Interviewer: How does a binder grip a surface where greasy side chains lie beside acidic ones, burying the former without stranding the charges? That is the problem on this largely helical patch of the FAD assembly factor SdhE, from Alphaproteobacteria.

The target sequence is: MTGNNPQVETEEPIENWRKRLTFRAWHRGTREMDLLMGSFAEKYIGGFDRTDLAFFEEILMNNDPDVYDWISGRKEPSAEISSKVLDLLLAHRFVEGGK

The starting nanobody is: QVQLVESGGGLVQPGGSLRLSCAASGFISSIYVFAWFRQAPGKEREGVSWLFIRLRVRTYVDSVKDRFTISRHNANNTVYLQMNMLKPEDTAIYYCAAGSKFGGSYRTLLFDYWGQGTQVTVSS

Structure prediction before any mutation:
Amino acid sequence: MTGNNPQVETEEPIENWRKRLTFRAWHRGTREMDLLMGSFAEKYIGGFDRTDLAFFEEILMNNDPDVYDWISGRKEPSAEISSKVLDLLLAHRFVEGGK
Amino acid sequence: QVQLVESGGGLVQPGGSLRLSCAASGFISSIYVFAWFRQAPGKEREGVSWLFIRLRVRTYVDSVKDRFTISRHNANNTVYLQMNMLKPEDTAIYYCAAGSKFGGSYRTLLFDYWGQGTQVTVSS
């Protein structure tokens, strides 16, 4: 890291950013959230540009109960200009146990 | 509530520069992202640049990368868009937008607040 000085604004290499977020997605702390977020990252992160990655990182900074409530349909995000990343996450499917 | 007021638009020749300002007031501490959008005549509104505050990340649509710079004065909560090497294709109404995390639920993908827009015209 070239430092934490705001005026440097040095961009992390995009592949390093993808790897870091993929790791965070897989390490949520419950099996269900690991599989959901990790499989999502594996499927889509290679196609994310830097804006997508920033939005994905902001999602990952939410606590798991809130994210889970959005995905499970217990809460709706407000109907606003949505990002590609949230739309993809809300539509994402996975199968635990290989079925 | 947050209020956003843009200024700095105008007429400029190709190759010229403008700096747009977005003065933010109200519950600024709830804002996690500032953005600039633009809407050209007959086109859909598109994102131009984003400033993610806590991530300290700035991103740009490819067409303005290396020509536009988003920045923020922390002390006065003003967000700027420095636009250099302007082209006729940059002609649009430019909007400042902000996304909030207020209310205990973190809403990372929504732009809750919008300015009324400022016109930028690059004539050739």

Designer: All structures and binding effects here are computed, and none has been checked by experiment. Numbering runs sequentially along each chain, without antibody conventions. Mutated residues belong to the binder, and the partners they touch belong to the target. Each step modifies the reference, the best design so far.

Interviewer: We begin with Y32F in CDR1, plus Y106V and F111Y in CDR3. Tyr32 touches Glu58, Tyr106 meets Asn62, and Phe111 rests against Phe55.

Designer: The variant ranks about level, so the reference stays. The binder shifts: Phe32 reaches Phe55 as well as Glu58, Tyr111 moves to Ile81, and Val106 has no steady partner. Binder Leu109 and Leu110 lose contacts, so gains and losses may cancel.

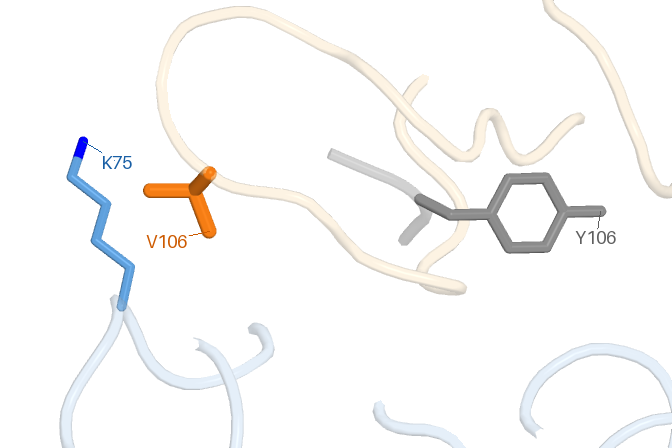
Y106V near target Lys75, with the old binder overlaid on the new pose; in close-ups, old side chains are gray, new ones orange and target residues blue. Throughout, dashed lines are the polar contacts of just the one model drawn; the discussion ignores those that don't recur across predictions.

Interviewer: What about just Y106V and F111Y, replacing those rings beside Asn62 and Phe55?

Designer: Predicted binding is much weaker, with no reliable placement on the target. Only Y32F separates this from the previous step, so it apparently compensates for this pair.

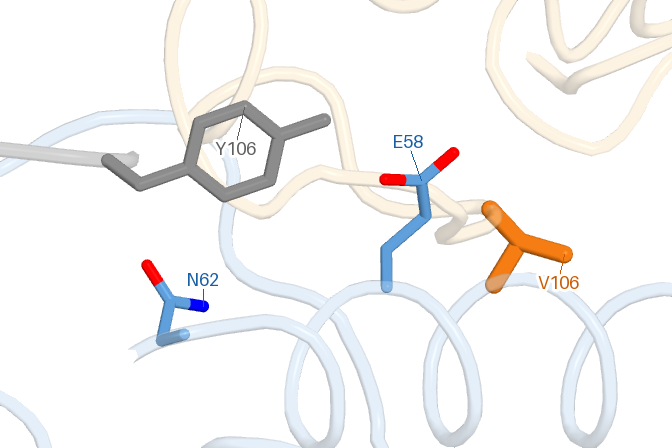
Y106V overlaid on the earlier pose, with target Glu58 and Asn62.

Interviewer: Now F111Y comes with F102A in CDR3. Phe111 touches Phe55, while Phe102 has no steady partner.

Designer: It ranks far lower and finds no convincing position. The extra hydroxyl may suit a greasy contact poorly, though F102A could contribute.

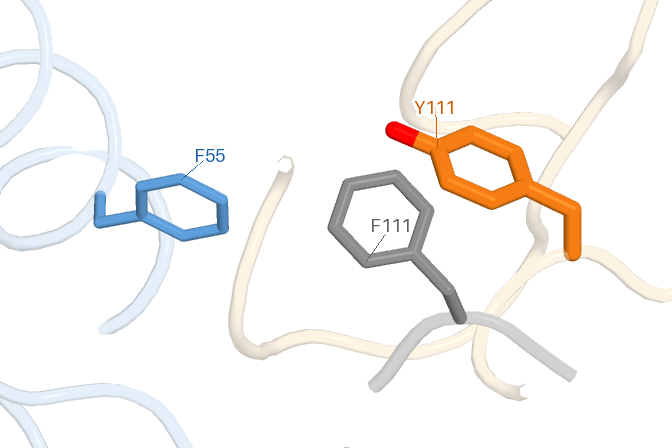
F111Y with target Phe55.

Interviewer: Next are F52L and R58L in CDR2, with L110Y. Phe52 lies across Ala54, Phe55 and Glu58, Arg58 has no lasting contact, and Leu110 meets Ser78.

Designer: This is a much poorer predicted binder, with an uncertain position. Leucine may cover that helix less well than a flat ring, but the mutations can't be separated.

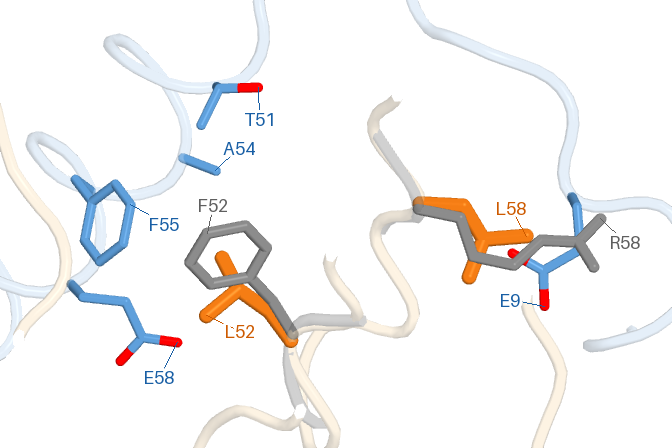
F52L and R58L overlaid on the earlier pose, with target Ala54, Phe55 and Glu58.

Interviewer: And F52E, R54E and F111L? Both phenylalanines touch Phe55, while Arg54 forms a salt bridge with Glu58 and leans on Met61.

Designer: The variant is expected to be a far weaker binder, and no dependable complex emerges. The new carboxylates would probably repel target Glu58, and aromatic packing goes too.

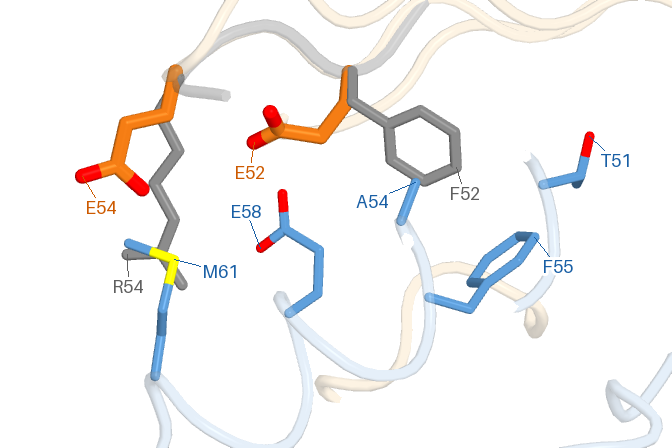
F52E and R54E overlaid on the earlier pose, with target Phe55, Glu58 and Met61.

Interviewer: Suppose L110A accompanies F111Y, altering the residues against Ser78 and Phe55.

Designer: It ranks far lower, without a settled position. F111Y recurs in these losses, which makes it suspect, but it never appears alone.

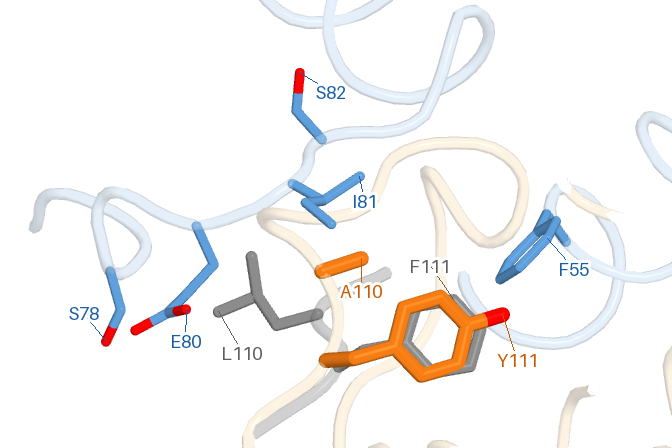
L110A and F111Y overlaid on the earlier pose, with target Phe55 and Ser78.

Interviewer: What if L110A pairs with S105D? Leu110 touches Ser78, and Ser105 only grazes Trp70.

Designer: Predicted binding is weaker, and the placement is unreliable. Trimming leucine may cost packing in this loop arrangement, or the added charge may sit badly.

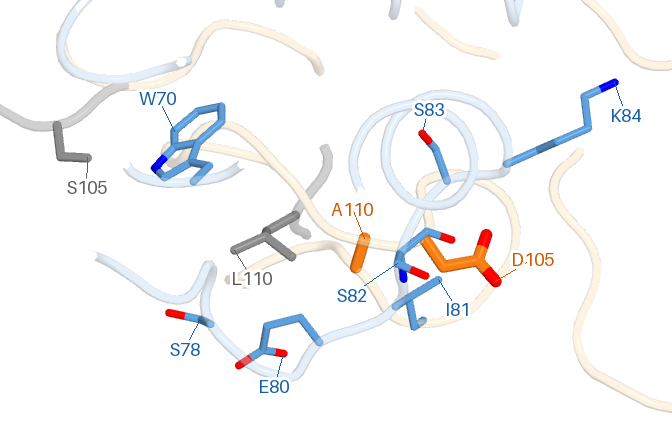
L110A and S105D overlaid on the earlier pose, with target Trp70 and Ser78.

Interviewer: Take L55R, Y106S and F111W. Leu55 in CDR2 covers Ala54, Glu57 and Glu58, while the rings meet Asn62 and Phe55.

Designer: That is a far poorer predicted binder, with no clear docking position. Arginine looks suited to the glutamates, but leucine may serve by covering their carbon stems. Either ring replacement could also be responsible.

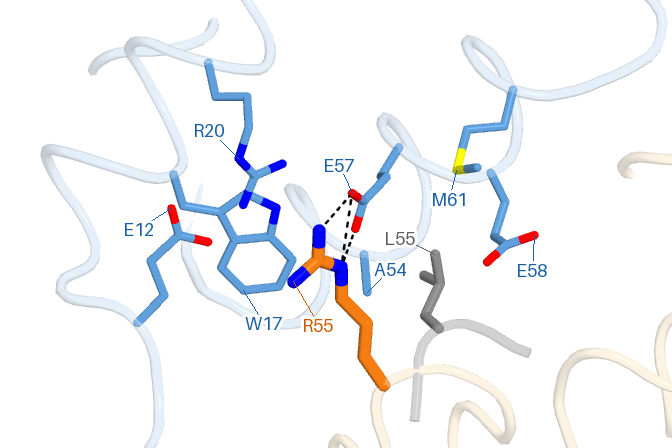
L55R with target Ala54, Glu57 and Glu58.

Interviewer: How about F52Y and R107S? Phe52 spans Ala54, Phe55 and Glu58, and Arg107 in CDR3 brushes Glu76.

Designer: It ranks much lower, and its position is unresolved. Keeping a ring at 52 isn't sufficient here, perhaps because a buried hydroxyl needs a partner, though R107S clouds that reading.

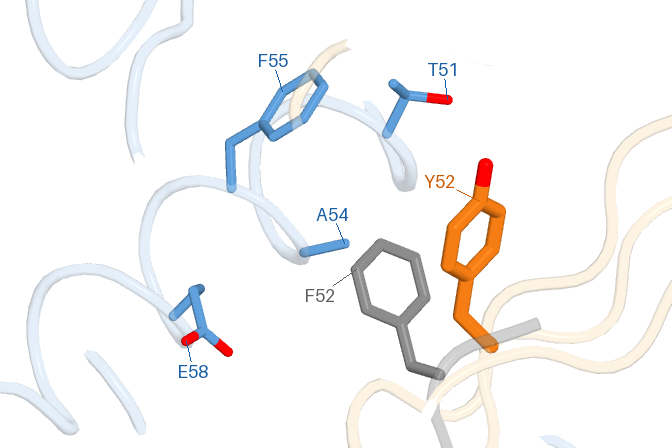
F52Y with target Ala54, Phe55 and Glu58.

Interviewer: Then R56M and S105G. Arg56 in CDR2 has no steady partner, and Ser105 skims Trp70.

Designer: Predicted binding is far weaker, with no trustworthy placement. Such sparse contacts don't explain it; glycine might loosen the loop.

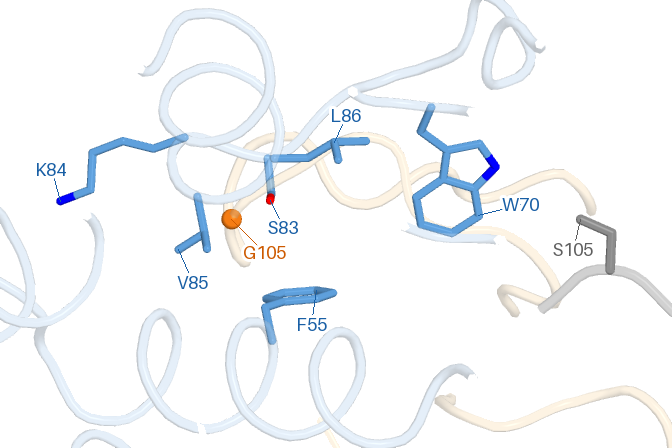
S105G overlaid on the earlier pose, with target Phe55 and Trp70.

Interviewer: Consider F52N, G104F and D112E. Phe52 sits on the helix around Phe55, Gly104 scarcely reaches Asp66, and Asp112 has no regular contact.

Designer: It is expected to be a much weaker binder, and the complex is poorly defined. Asparagine sacrifices greasy surface, and replacing glycine could strain CDR3.

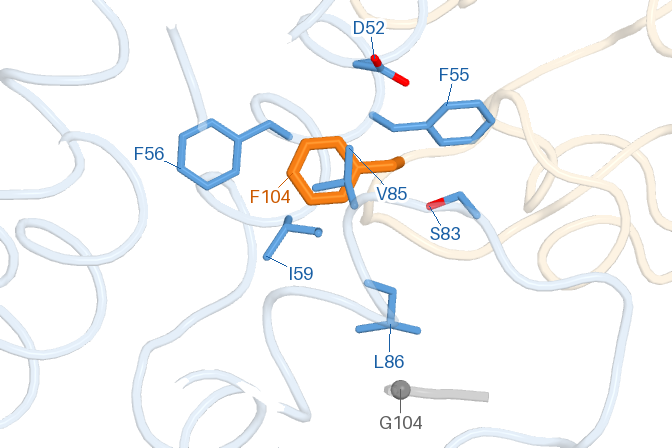
G104F overlaid on the earlier pose, with target Phe55, Ile59 and Leu86.

Interviewer: What about T108L and L109T in CDR3? Thr108 grazes Glu58 and Asn62, while Leu109 nestles among Phe55, Ile59 and Leu86.

Designer: The swap ranks far lower and has no dependable position. Threonine is shorter and more polar, so it probably fills that hydrophobic cluster badly.

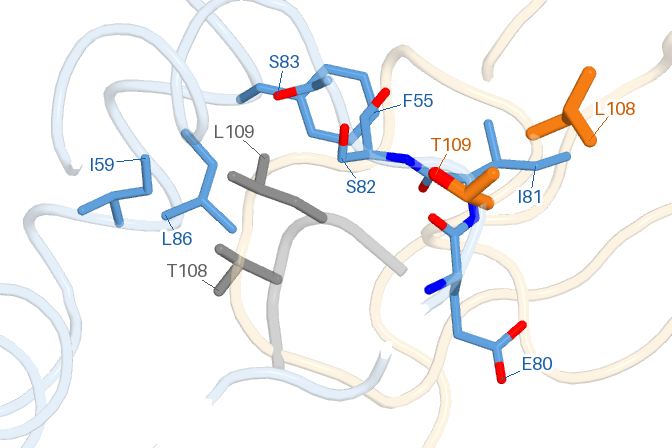
L109T and T108L overlaid on the earlier pose, with target Phe55, Ile59 and Leu86.

Interviewer: Now F102A, Y106V and R107P. Phe102 lacks a steady partner, Tyr106 meets Asn62, and Arg107 brushes Glu76.

Designer: Predicted binding is much stronger, and this becomes the reference. The binder shifts so that Ala102 touches Trp70, Val106 meets Asp66, Val67 and Trp70, and Pro107 lies against Glu58 and Asn62. Elsewhere, binder Tyr32 gains Phe55, framework Phe37 gains Ile81, and Leu109 makes a backbone hydrogen bond with Ser83.

Smaller side chains and a rigid proline may let CDR3 settle closer. F102A and Y106V each appeared in losses alongside F111Y, so the credit belongs to the combination.

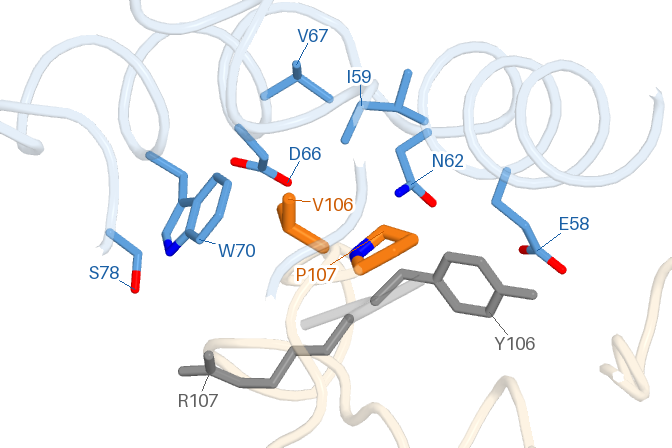
Y106V and R107P with target Glu58, Asn62, Asp66, Val67 and Trp70.

Interviewer: On this reference, what do S105D and L110A do? Ser105 now skims Asn62 and Asp66, and Leu110 touches Ser82 and Leu86.

Designer: The variant is a better predicted binder, so both mutations carry forward. Asp105 forms a hydrogen bond with Asn62 involving backbone, and Ala110 keeps only Ser82. Binder Pro107, Thr108 and Leu109 give up Asn62, Trp70 and Val85, respectively. This pair ranked lower on the starting design, so its value probably depends on the repositioned loop.

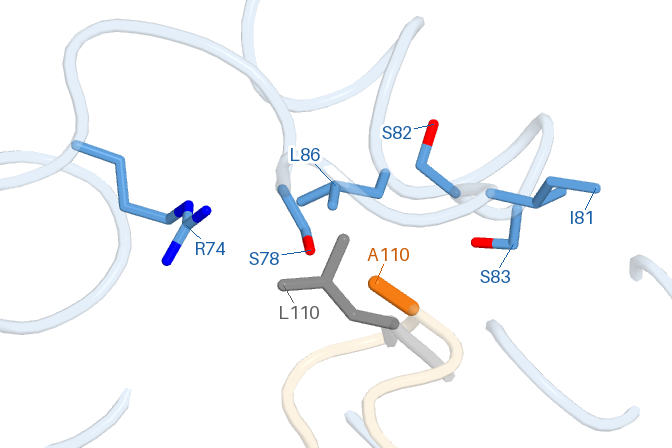
L110A with target Ser82 and Leu86.

Interviewer: Next come Y32I, T59K and P107H. Tyr32 touches Phe55 and Glu58, and Pro107 meets Glu58. Thr59 in CDR2 lies against Arg50 and hydrogen-bonds to Thr51.

Designer: It ranks far lower, with no reliable placement. Lysine could forfeit that bond and repel target Arg50, while the other mutations remove an aromatic ring and a backbone constraint.

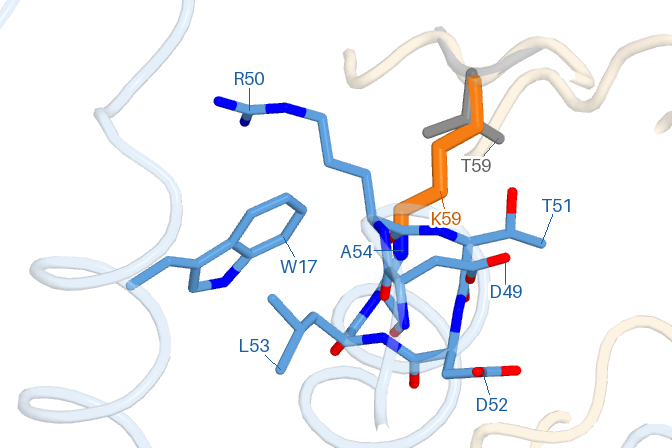
T59K overlaid on the earlier pose, with target Arg50 and Thr51.

Interviewer: And P107T with F111L? Pro107 rests on Glu58, while Phe111 touches Phe55 and shares a backbone hydrogen bond with Ile81.

Designer: Predicted binding is far weaker. The binder moves, leaving Thr107 just grazing Trp70 and Leu111 skimming Glu80 and Ile81. Framework Phe37 and Arg45 lose Ile81, and binder Arg54 loses its hydrogen bond to the Glu58 backbone. The original pair may hold CDR3 in a shape that supports those distant contacts.

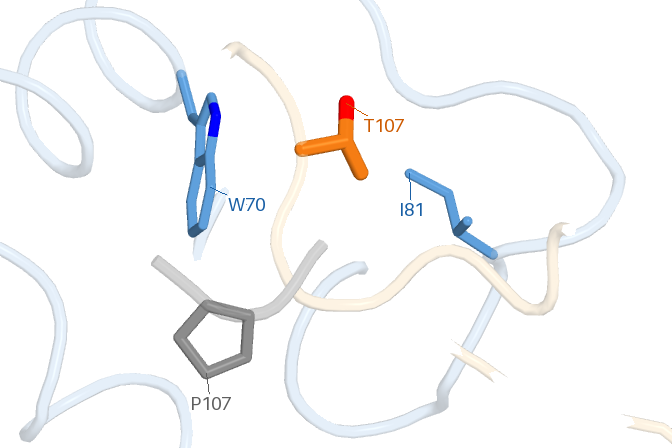
P107T with target Trp70 and Ile81, the old binder overlaid on the new pose.

Interviewer: What about L55Q and A102Y? Leu55 covers Ala54, Glu57, Glu58 and Met61, and Ala102 lightly touches Trp70.

Designer: It is expected to be a much weaker binder, with no settled position. Glutamine may weaken the nonpolar cover, and a restored ring at 102 might crowd the loop.

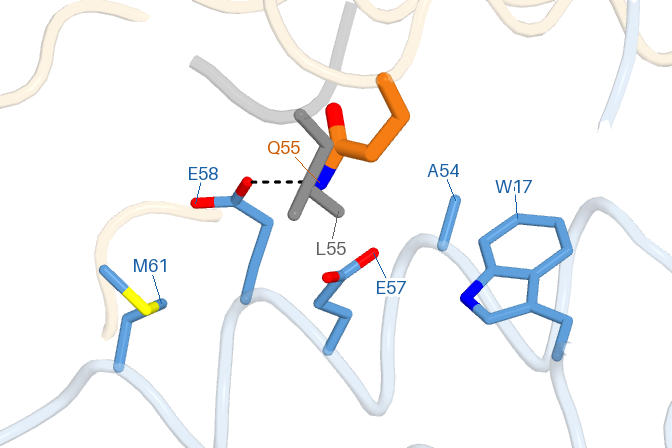
L55Q with target Ala54, Glu57, Glu58 and Met61.

Interviewer: Which design comes out best overall?

Designer: The one carrying F102A, S105D, Y106V, R107P and L110A. It ranks far higher than the start, with a confidently modelled interface.

Its sequence is: QVQLVESGGGLVQPGGSLRLSCAASGFISSIYVFAWFRQAPGKEREGVSWLFIRLRVRTYVDSVKDRFTISRHNANNTVYLQMNMLKPEDTAIYYCAAGSKAGGDVPTLAFDYWGQGTQVTVSS

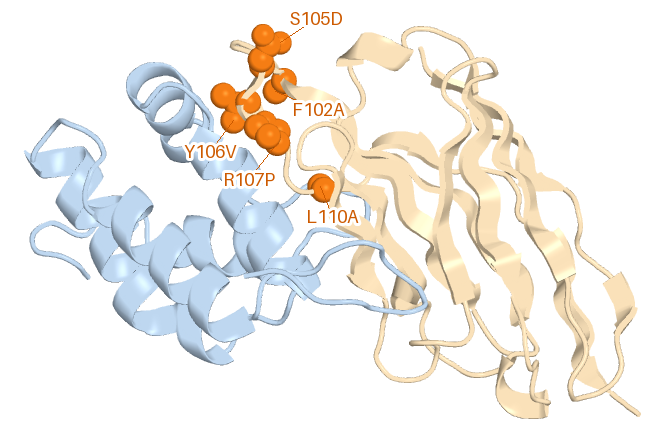
The final complex, with the target pale blue, the binder pale orange and side chains that differ from the start as orange spheres.

Interviewer: So what does this target want from a binder?

Designer: The predictions favor hydrophobic cover around target Phe55, supplied by binder Tyr32, Trp50, Phe52, Phe111 and Leu109, which also reaches Ile59 and Leu86. Beside that, they favor a positive Arg54 against target Glu58, a nonpolar Leu55 along the helix, and a small polar Thr59 bonding to target Thr51.

In CDR3, they favor compact Ala102, Val106 and Pro107 together, and Asp105 with Ala110 only in that setting. Binder residues 109 and 111 make backbone bonds to target Ser83 and Ile81, with framework side chains also covering Ile81.

They argue against acids facing target Glu58, polar replacements at binder 55 or 109, and replacing Phe52 or Phe111. Since the mutations came in groups, those cautions are inferences, and a combination that ranks lower in one loop arrangement can rank higher in another.